# Fitting a nanobody to an anti-sigma B factor antagonist

How does a binder cover exposed hydrophobic side chains without stranding the polar groups around them? That is the problem posed by this site on a bacterial anti-sigma B factor antagonist, where phenylalanine, leucine and cysteine lie among glutamines and acidic loop residues. Burying nonpolar surface generally pays, but a polar group that loses its water needs a new partner.

The target sequence: MGTQNRLAITEDLTIYHAMEQKERLVAALEMADGLELDLSQVGEIDTAGLQLLILVKREAARRDKALSIVAHSPAVRQTLDFCNLAAFFGDPVVITAHEQR

The starting nanobody (VHH): EVQLVESGGGLVQPGRSLTLSCAASGFTSSDYIMGWYRQAPGKQRELVAAITGGITIYADSVKGRFTISRDNAKNSIYLQMNSLRPEDTALYYCALKIVRGGGGGGGGPLYWGQGTQVTVSS

The predicted pose of the binder on its target:
Amino acid sequence: MGTQNRLAITEDLTIYHAMEQKERLVAALEMADGLELDLSQVGEIDTAGLQLLILVKREAARRDKALSIVAHSPAVRQTLDFCNLAAFFGDPVVITAHEQR
Amino acid sequence: EVQLVESGGGLVQPGRSLTLSCAASGFTSSDYIMGWYRQAPGKQRELVAAITGGITIYADSVKGRFTISRDNAKNSIYLQMNSLRPEDTALYYCALKIVRGGGGGGGGPLYWGQGTQVTVSS
């Protein structure tokens, strides 16, 4: 039905959990018009975890469904910032060059 | 320790091409992301492209013109820059992020090269 799903991930986003997390994320995406991820409890992320997030977001876009990250752990934030993916996942844009209009 | 050595910058005319390369050494982790940033005079440093596991990420301003690639055996990345414009003039930095940094969370360190200048002018 046409609602937003909110899903909290409490395990590490790593190669060790990637297949299970992929199935869970795809299933959650199929059940609603959009998916909101709470990643505030994710203690560690590796490149497999990052790749999973990017691929699921791109899949959501292909299906005209929303996917956003509504909360981050420091590890997740640092990794996303390196790739400049804050806006890609609906995060607030940090405006460091201009603090005013 | 960790070293990132960029090369391939130079002065070129608009519409021409350059290939940048970056060789990384001095680390043992296999869990890292590499990418290219650039900084034009008076501007903030901005991501140009990053690559992880065959997935590529590009700034909107360079999509379709620039291609990032990686040689895993050499711990090297490349940036093929086609159809160069004066707006691409900048100091280009190779960057490496260790994603999983030594247990207990918080991510790993971020390293920068010294930069290689690309100037696009008639």

All structures here are computer models, and all binding effects are predicted from them rather than measured. Residues are numbered sequentially along each chain, not by an antibody scheme.

The nanobody begins with its three binding loops, CDR1, CDR2 and CDR3, and part of its framework against the target. In each round, a script makes substitutions in the working design, the best so far, and the variant is compared with it.

## Round 1: Leu96Val

Leu96Val, in CDR3, is predicted to leave the stability of the complex about the same. Leucine and valine both only graze target Phe82, so shortening the side chain has little to alter at the interface. The working design keeps leucine.

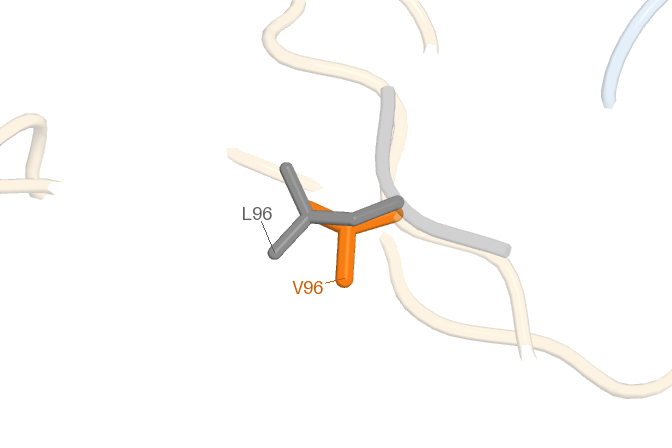
Leu96Val, with the old side chain in gray and the new in orange; target residues, blue in the close-ups, are too distant to appear here. In every panel, a dashed line is a polar contact in that particular model; the description keeps to bonds found in a majority of the models.

## Round 2: Ile33Leu

Ile33Leu, in CDR1, is predicted to stabilize the complex. Isoleucine rests against target Leu50, Phe82 and Cys83, while leucine keeps Leu50 and Phe82 and trades Cys83 for Thr47. The two side chains are equal in size but branch at different carbons, which suggests a better match of shape. Leu33 joins the working design.

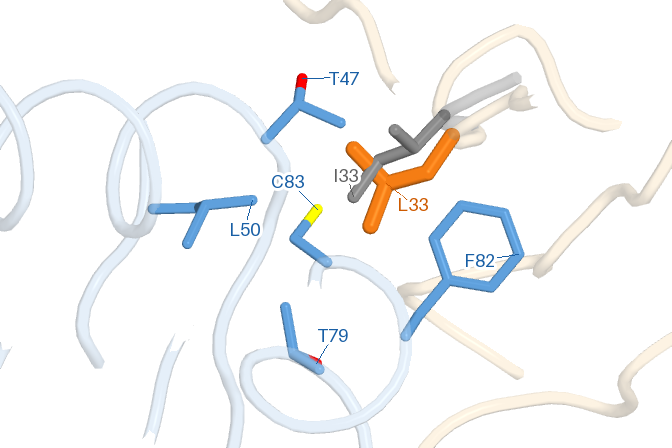
Ile33Leu among target Thr47, Leu50, Phe82 and Cys83.

## Round 3: Asp31Trp

Asp31Trp, in CDR1, is predicted to destabilize the complex greatly. Although the aspartate sits near the like charge of target Asp46, it hydrogen-bonds to the side chain and backbone of target Thr47. Bulky tryptophan probably cannot reproduce that arrangement, though the variant has no reliable binding geometry to inspect. Asp31 stays.

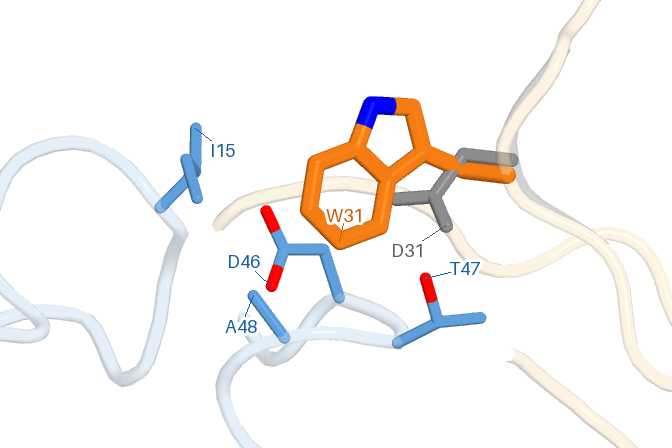
Asp31Trp, overlaid on the earlier design's pose, beside target Asp46, Thr47 and Ala48.

## Round 4: Tyr32Arg + Leu33Lys

Together, Tyr32Arg + Leu33Lys in CDR1 are predicted to destabilize the complex severely, and both are dropped. Binder Tyr32 only brushes target Thr47, whereas Leu33 nestles against target Thr47, Leu50 and Phe82. Burying a charged lysine there could be costly, but the variant cannot be placed with confidence, and the arginine may contribute too.

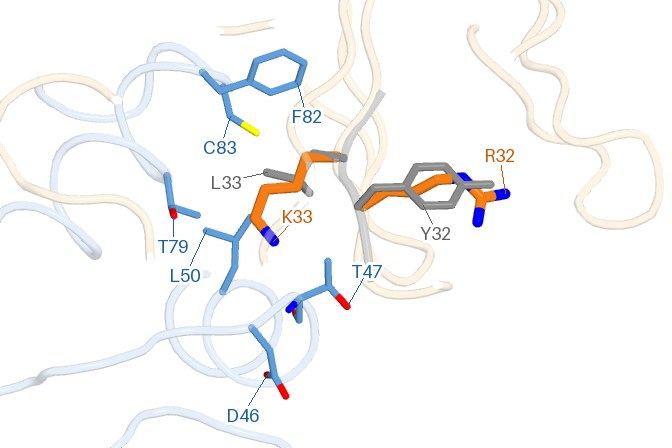
Tyr32Arg + Leu33Lys, superimposed on the earlier pose, near target Thr47, Leu50 and Phe82.

## Round 5: Tyr32Glu + Gly107Leu

A large destabilization is predicted for Tyr32Glu + Gly107Leu, so neither is kept. Binder Tyr32 skims target Thr47, and Gly107 in CDR3 skims target Ala75 and Gln78. Such faint contacts do not explain the result, and the variant's position on the target is uncertain.

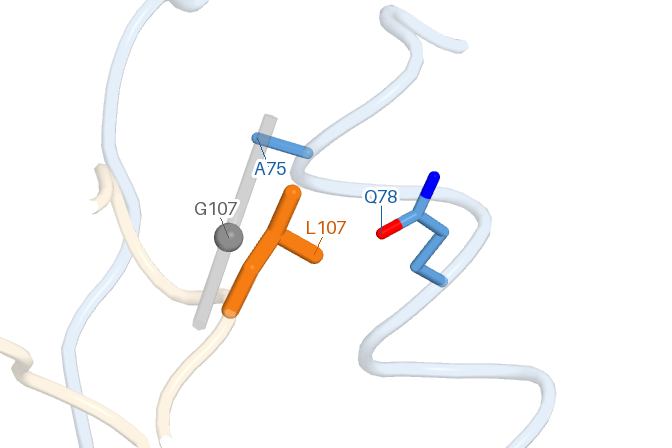
Gly107Leu next to target Ala75 and Gln78.

## Round 6: Gly53Ser + Ile57Phe

The CDR2 pair Gly53Ser + Ile57Phe is predicted to destabilize the complex strongly. Serine, like glycine, hardly meets target Gln51. Phenylalanine keeps isoleucine's contacts with target Cys83 and Leu85 and adds Ile54, while binder Leu33 also reaches target Cys83.

Elsewhere, however, binder Thr52 loses its packing against target Gln51, binder Ile55 leaves target Leu55, and the backbone of binder Thr56 loses a hydrogen bond to target Arg58. The larger ring or the loss of a flexible glycine may shift the loop. Neither substitution is kept.

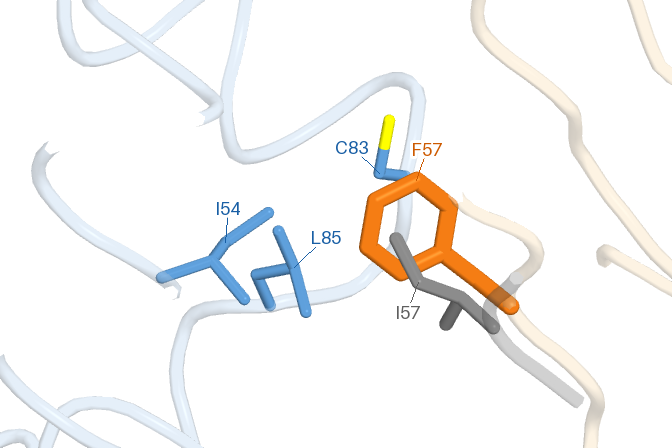
Ile57Phe against target Ile54, Cys83 and Leu85.

## Round 7: Leu33Tyr + Leu110Tyr

Leu33Tyr + Leu110Tyr is predicted to destabilize the complex sharply and is discarded. Both leucines lean on target Phe82, one from CDR1 and one from CDR3. Tyrosine rings may be too large for that shared space, although no dependable pose emerges to show crowding at either position.

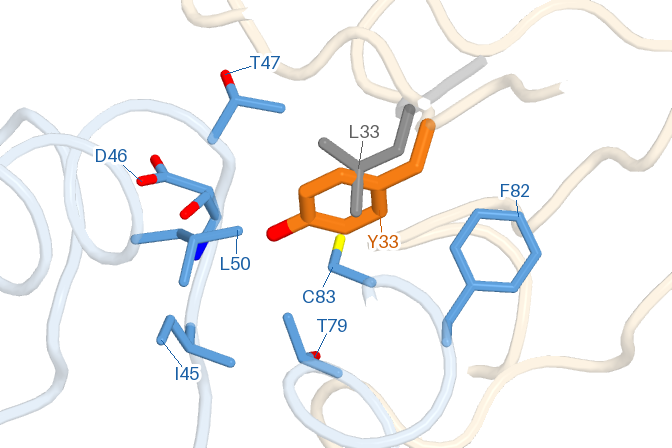
Leu33Tyr with target Thr47, Leu50, Thr79 and Phe82.

## Round 8: Val99Ile

Val99Ile, in CDR3, is predicted to destabilize the complex. Valine lies against target Asp46 and Thr47, but isoleucine retains only Asp46, and binder Lys97 loses its hydrogen bond to target Gln78. One extra carbon seems enough to unsettle the fit on this polar stretch. The working design is unchanged.

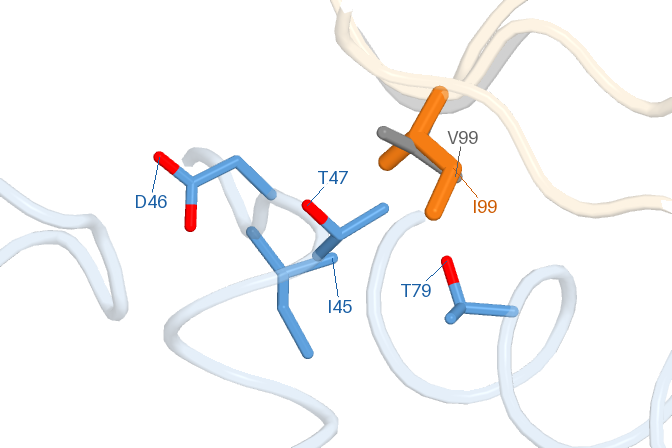
Val99Ile beside target Ile45, Asp46, Thr47 and Thr79.

## Round 9: Asp31Arg + Gly107Glu

Asp31Arg + Gly107Glu is predicted to destabilize the complex by a wide margin and is set aside. Arginine might look like a natural partner for target Asp46, but its side chain cannot accept hydrogen bonds as aspartate does, which may matter at target Thr47. Glutamate, meanwhile, adds bulk and charge where glycine grazes target Ala75 and Gln78. With no trustworthy pose, both explanations remain open.

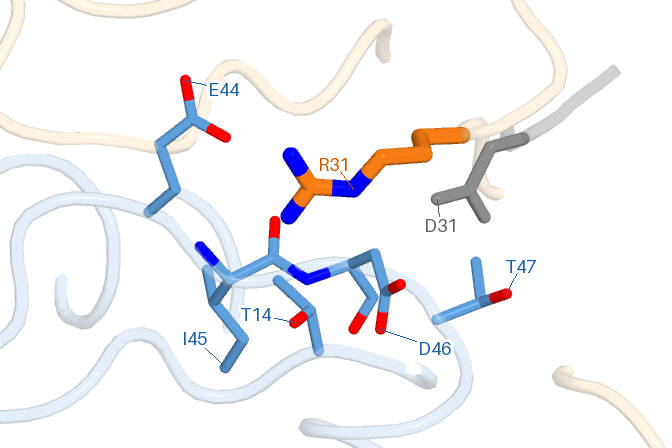
Asp31Arg, laid over the earlier pose, near target Glu44, Asp46 and Thr47.

## Round 10: Thr52Met + Lys97Trp

For Thr52Met + Lys97Trp, the prediction is a heavily destabilized complex. Thr52 in CDR2 hydrogen-bonds to target Gln51, while Lys97 in CDR3 bonds to target Gln78 and lies along Phe82. Methionine lacks threonine's hydroxyl, and both replacements add bulk. Either could spoil the fit, but the variant's placement is unresolved. The pair is dropped.

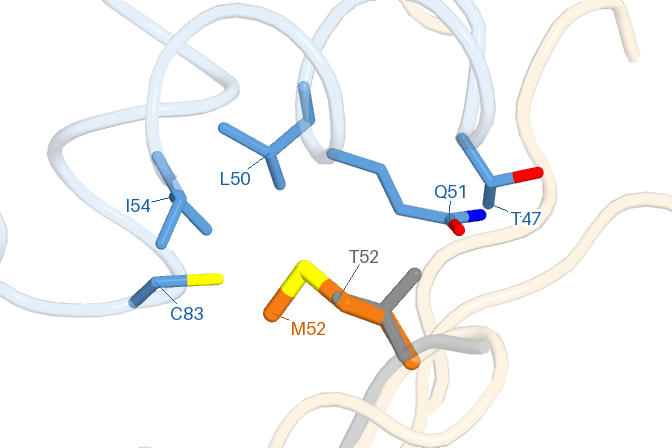
Thr52Met near target Leu50, Gln51 and Ile54.

## Round 11: Lys97Leu + Val99Thr

The CDR3 pair Lys97Leu + Val99Thr is predicted to stabilize the complex. Leucine gives up lysine's hydrogen bond to target Gln78 and packs against both Gln78 and Phe82. Threonine sits more loosely than valine, just brushing target Ile45, Asp46 and Thr47. The backbone of binder Gly108 gains a hydrogen bond to target Gln78, while that of binder Thr56 loses its bond to target Arg58.

Plausibly, a charge leaves the hydrophobic patch while the glutamine finds another partner, though neither substitution is tested alone. Both enter the working design.

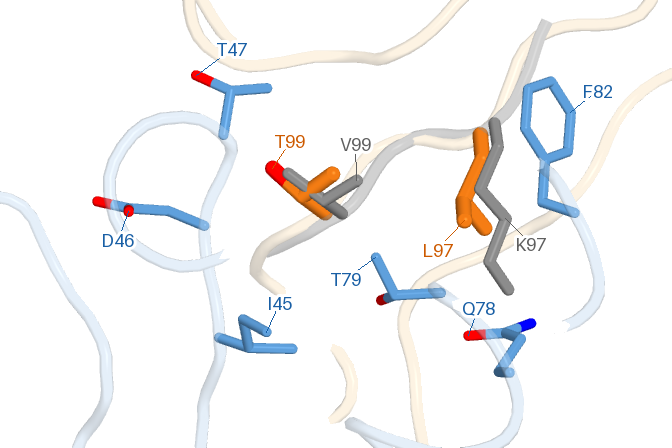
Lys97Leu + Val99Thr with target Asp46, Thr47, Gln78 and Phe82.

## Round 12: Ala50Glu

Ala50Glu, in CDR2, is predicted to destabilize the complex greatly. The small alanine makes only glancing contact with target Cys83. Glutamate would probably push a charge toward the hydrophobic patch, although the modelling gives no clear placement for this variant. Alanine remains.

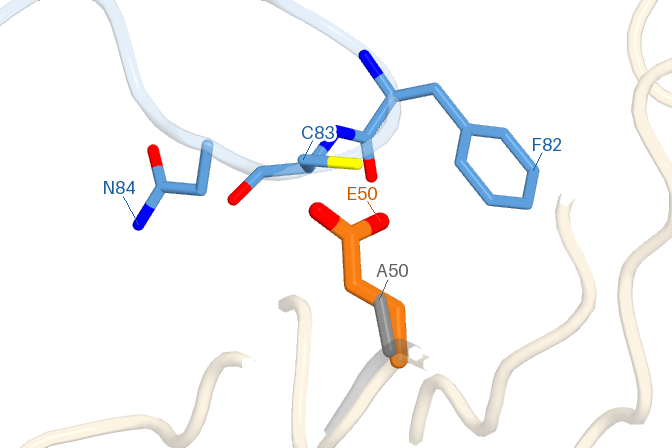
Ala50Glu, overlaid on the earlier pose, by target Phe82, Cys83 and Asn84.

## Round 13: Asp31Ala

Asp31Ala is predicted to destabilize the complex severely. Alanine loses the hydrogen bonds to target Thr47 and scarcely reaches Asp46, and binder Thr52 also loses its bond to target Gln51. Since small alanine and large tryptophan both fare badly, bulk alone is an unlikely cause. Aspartate's hydrogen bonding appears to outweigh the nearby like charge, and Asp31 is retained.

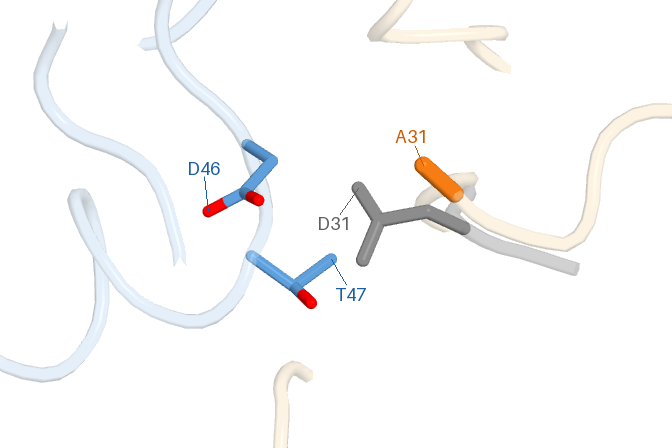
Asp31Ala facing target Asp46 and Thr47.

## Round 14: Ile57Ala

Ile57Ala, in CDR2, brings a large predicted destabilization. Isoleucine covers target Cys83 and Leu85, but alanine only skims Cys83, and binder Ile55 loses contact with target Leu55. This position seems to need enough hydrophobic bulk to seat the loop, so the working design keeps Ile57.

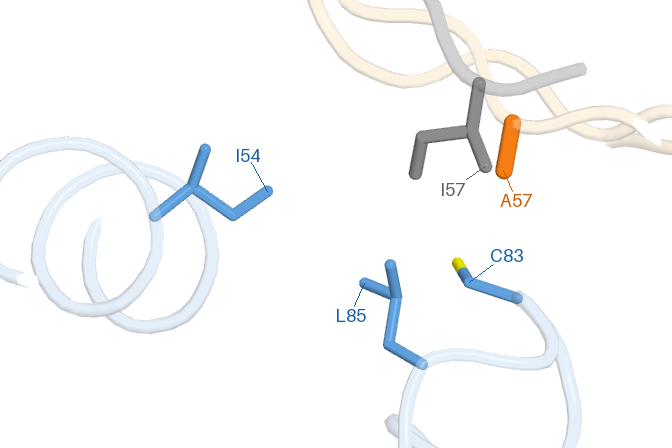
Ile57Ala with target Ile54, Cys83 and Leu85.

## Round 15: Tyr32His + Gly35Ile

Tyr32His + Gly35Ile, in CDR1, is predicted to destabilize the complex strongly and is not adopted. The original residues make only marginal contact, Tyr32 with target Thr47 and Gly35 with target Phe82. Glycine may leave room for that ring, but an uncertain pose and the accompanying histidine keep this a guess.

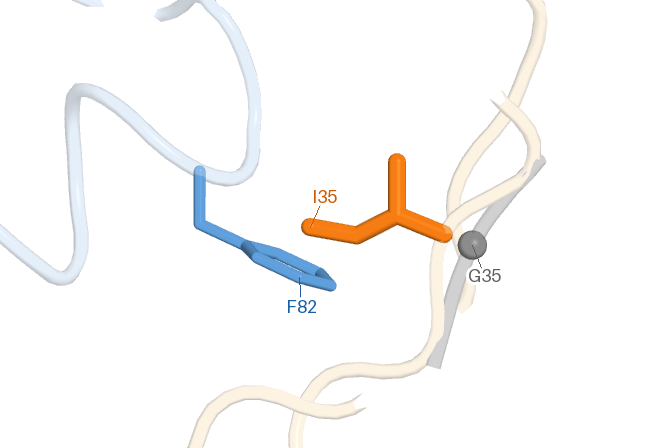
Gly35Ile, superimposed on the earlier pose, next to target Phe82.

## Round 16: Gly108Tyr + Pro109Lys

Gly108Tyr + Pro109Lys, in CDR3, is predicted to stabilize the complex. In place of glycine's backbone bond to target Gln78, tyrosine hydrogen-bonds to the backbone of target Ile45 and rests against Ile45 and Ala75. A ring tipped with a hydroxyl is well suited to such mixed surfaces.

Neither proline nor lysine at binder position 109 holds a lasting contact with the target. Tyrosine offers the more visible explanation, but removing proline could also reshape the loop. Both substitutions are carried forward.

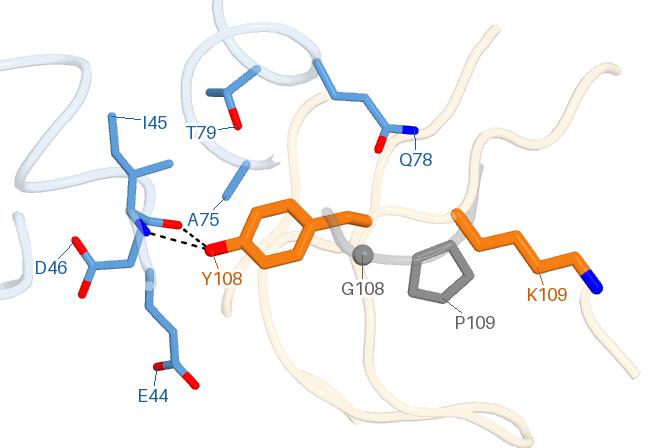
Gly108Tyr + Pro109Lys near target Ile45, Ala75 and Gln78.

## Round 17: Tyr32Lys + Ala95Trp

Tyr32Lys + Ala95Trp is predicted to destabilize the complex sharply. Lysine grazes target Thr47 as tyrosine does, and tryptophan in CDR3 meets target Phe82 as alanine does.

The differences lie elsewhere. Binder Leu33 and Thr99 gain packing against target Cys83 and Asp46, respectively, and binder Thr56 regains its backbone bond to target Arg58. Yet binder Asp31 loses its packing against target Asp46 and Thr47 and its bond to the Thr47 backbone. That loss apparently outweighs the gains, and the pair is dropped.

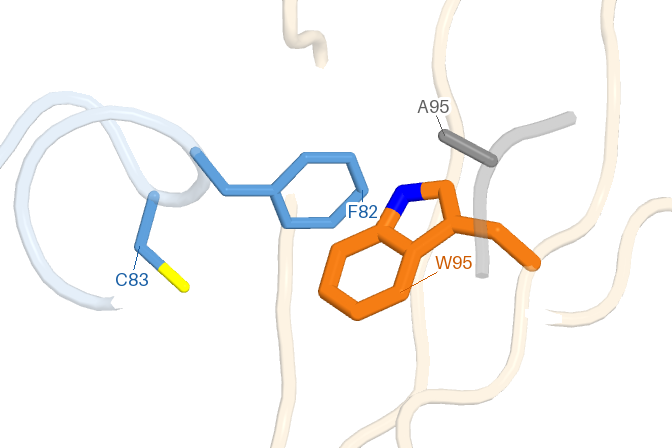
Ala95Trp against target Phe82 and Cys83.

## Round 18: Gly53Arg + Ile55Leu

In CDR2, Gly53Arg + Ile55Leu is predicted to destabilize the complex. Arginine finds no consistent partner, losing even glycine's light touch on target Gln51. Binder Ile55 spans target Gln51, Ile54 and Leu55, whereas its replacement reaches only Ile54. The reduced coverage may account for the decline, and neither substitution is kept.

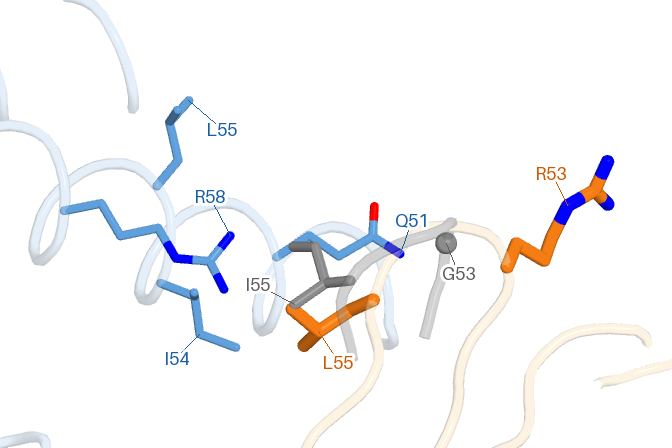
Gly53Arg + Ile55Leu with target Gln51, Ile54, Leu55 and Arg58.

## Round 19: Arg100Asp + Tyr108Leu

Arg100Asp + Tyr108Leu, in CDR3, is predicted to destabilize the complex greatly and is discarded. Binder Arg100, salt-bridged to target Glu44 in the starting design, now lies against target Thr14, Tyr16 and Asp46. Aspartate would bring negative charge to this acidic area, and leucine lacks the hydroxyl that tyrosine can offer the target's Ile45 backbone. Both may hurt, though the variant cannot be positioned reliably.

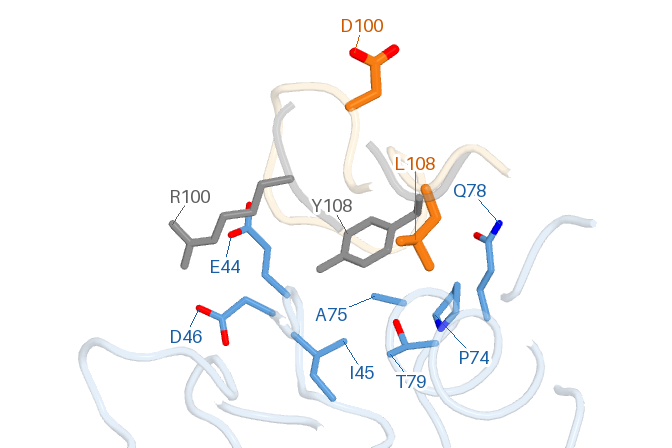
Arg100Asp + Tyr108Leu, laid over the earlier pose, near target Glu44, Ile45, Asp46 and Ala75.

## What this target wants from a binder

The best design overall carries Ile33Leu + Lys97Leu + Val99Thr + Gly108Tyr + Pro109Lys. Its interface is modelled with confidence, and its complex is predicted to be far more stable than the starting one.

Its sequence: EVQLVESGGGLVQPGRSLTLSCAASGFTSSDYLMGWYRQAPGKQRELVAAITGGITIYADSVKGRFTISRDNAKNSIYLQMNSLRPEDTALYYCALLITRGGGGGGGYKLYWGQGTQVTVSS

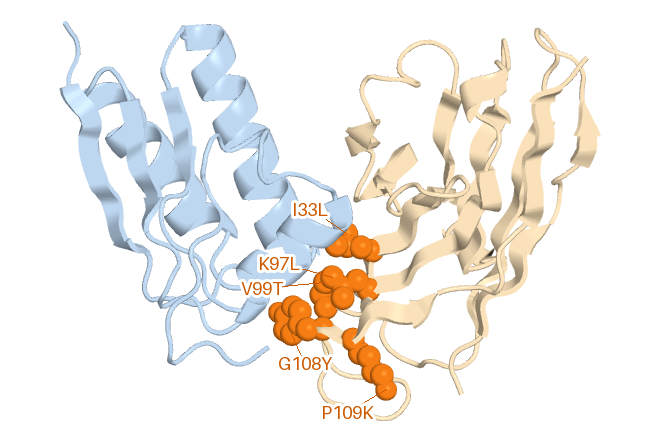
The whole final complex, with the target in pale blue, the binder in pale orange and side chains that differ from the start as orange spheres.

The predictions favor a close, largely nonpolar fit around target Phe82, supplied by binder Leu33, Ala95, Leu97 and Leu110, with framework Tyr37 also bonding to that phenylalanine's backbone. Binder Leu47 and Ile57 extend the cover over target Cys83 to Leu85, and binder Ile55 lies along the helix bearing target Ile54. Medium-sized aliphatic side chains do much of this work, and their branching appears to matter.

Around that core, the predictions favor specific polar partners: Asp31 for target Thr47, Thr52 for target Gln51, Tyr108 for the backbone of target Ile45, and Arg100 by the target's acidic loop. The case for Asp31 is the clearest, since the others change only in pairs.

The predictions argue against replacing binder Asp31, trimming Ile57 to alanine, enlarging position 99 or putting an acid at position 50. Paired substitutions also caution against charge at binder position 33 and large rings crowded around target Phe82. At this site, a new contact is best judged by what it costs the rest of the modelled interface.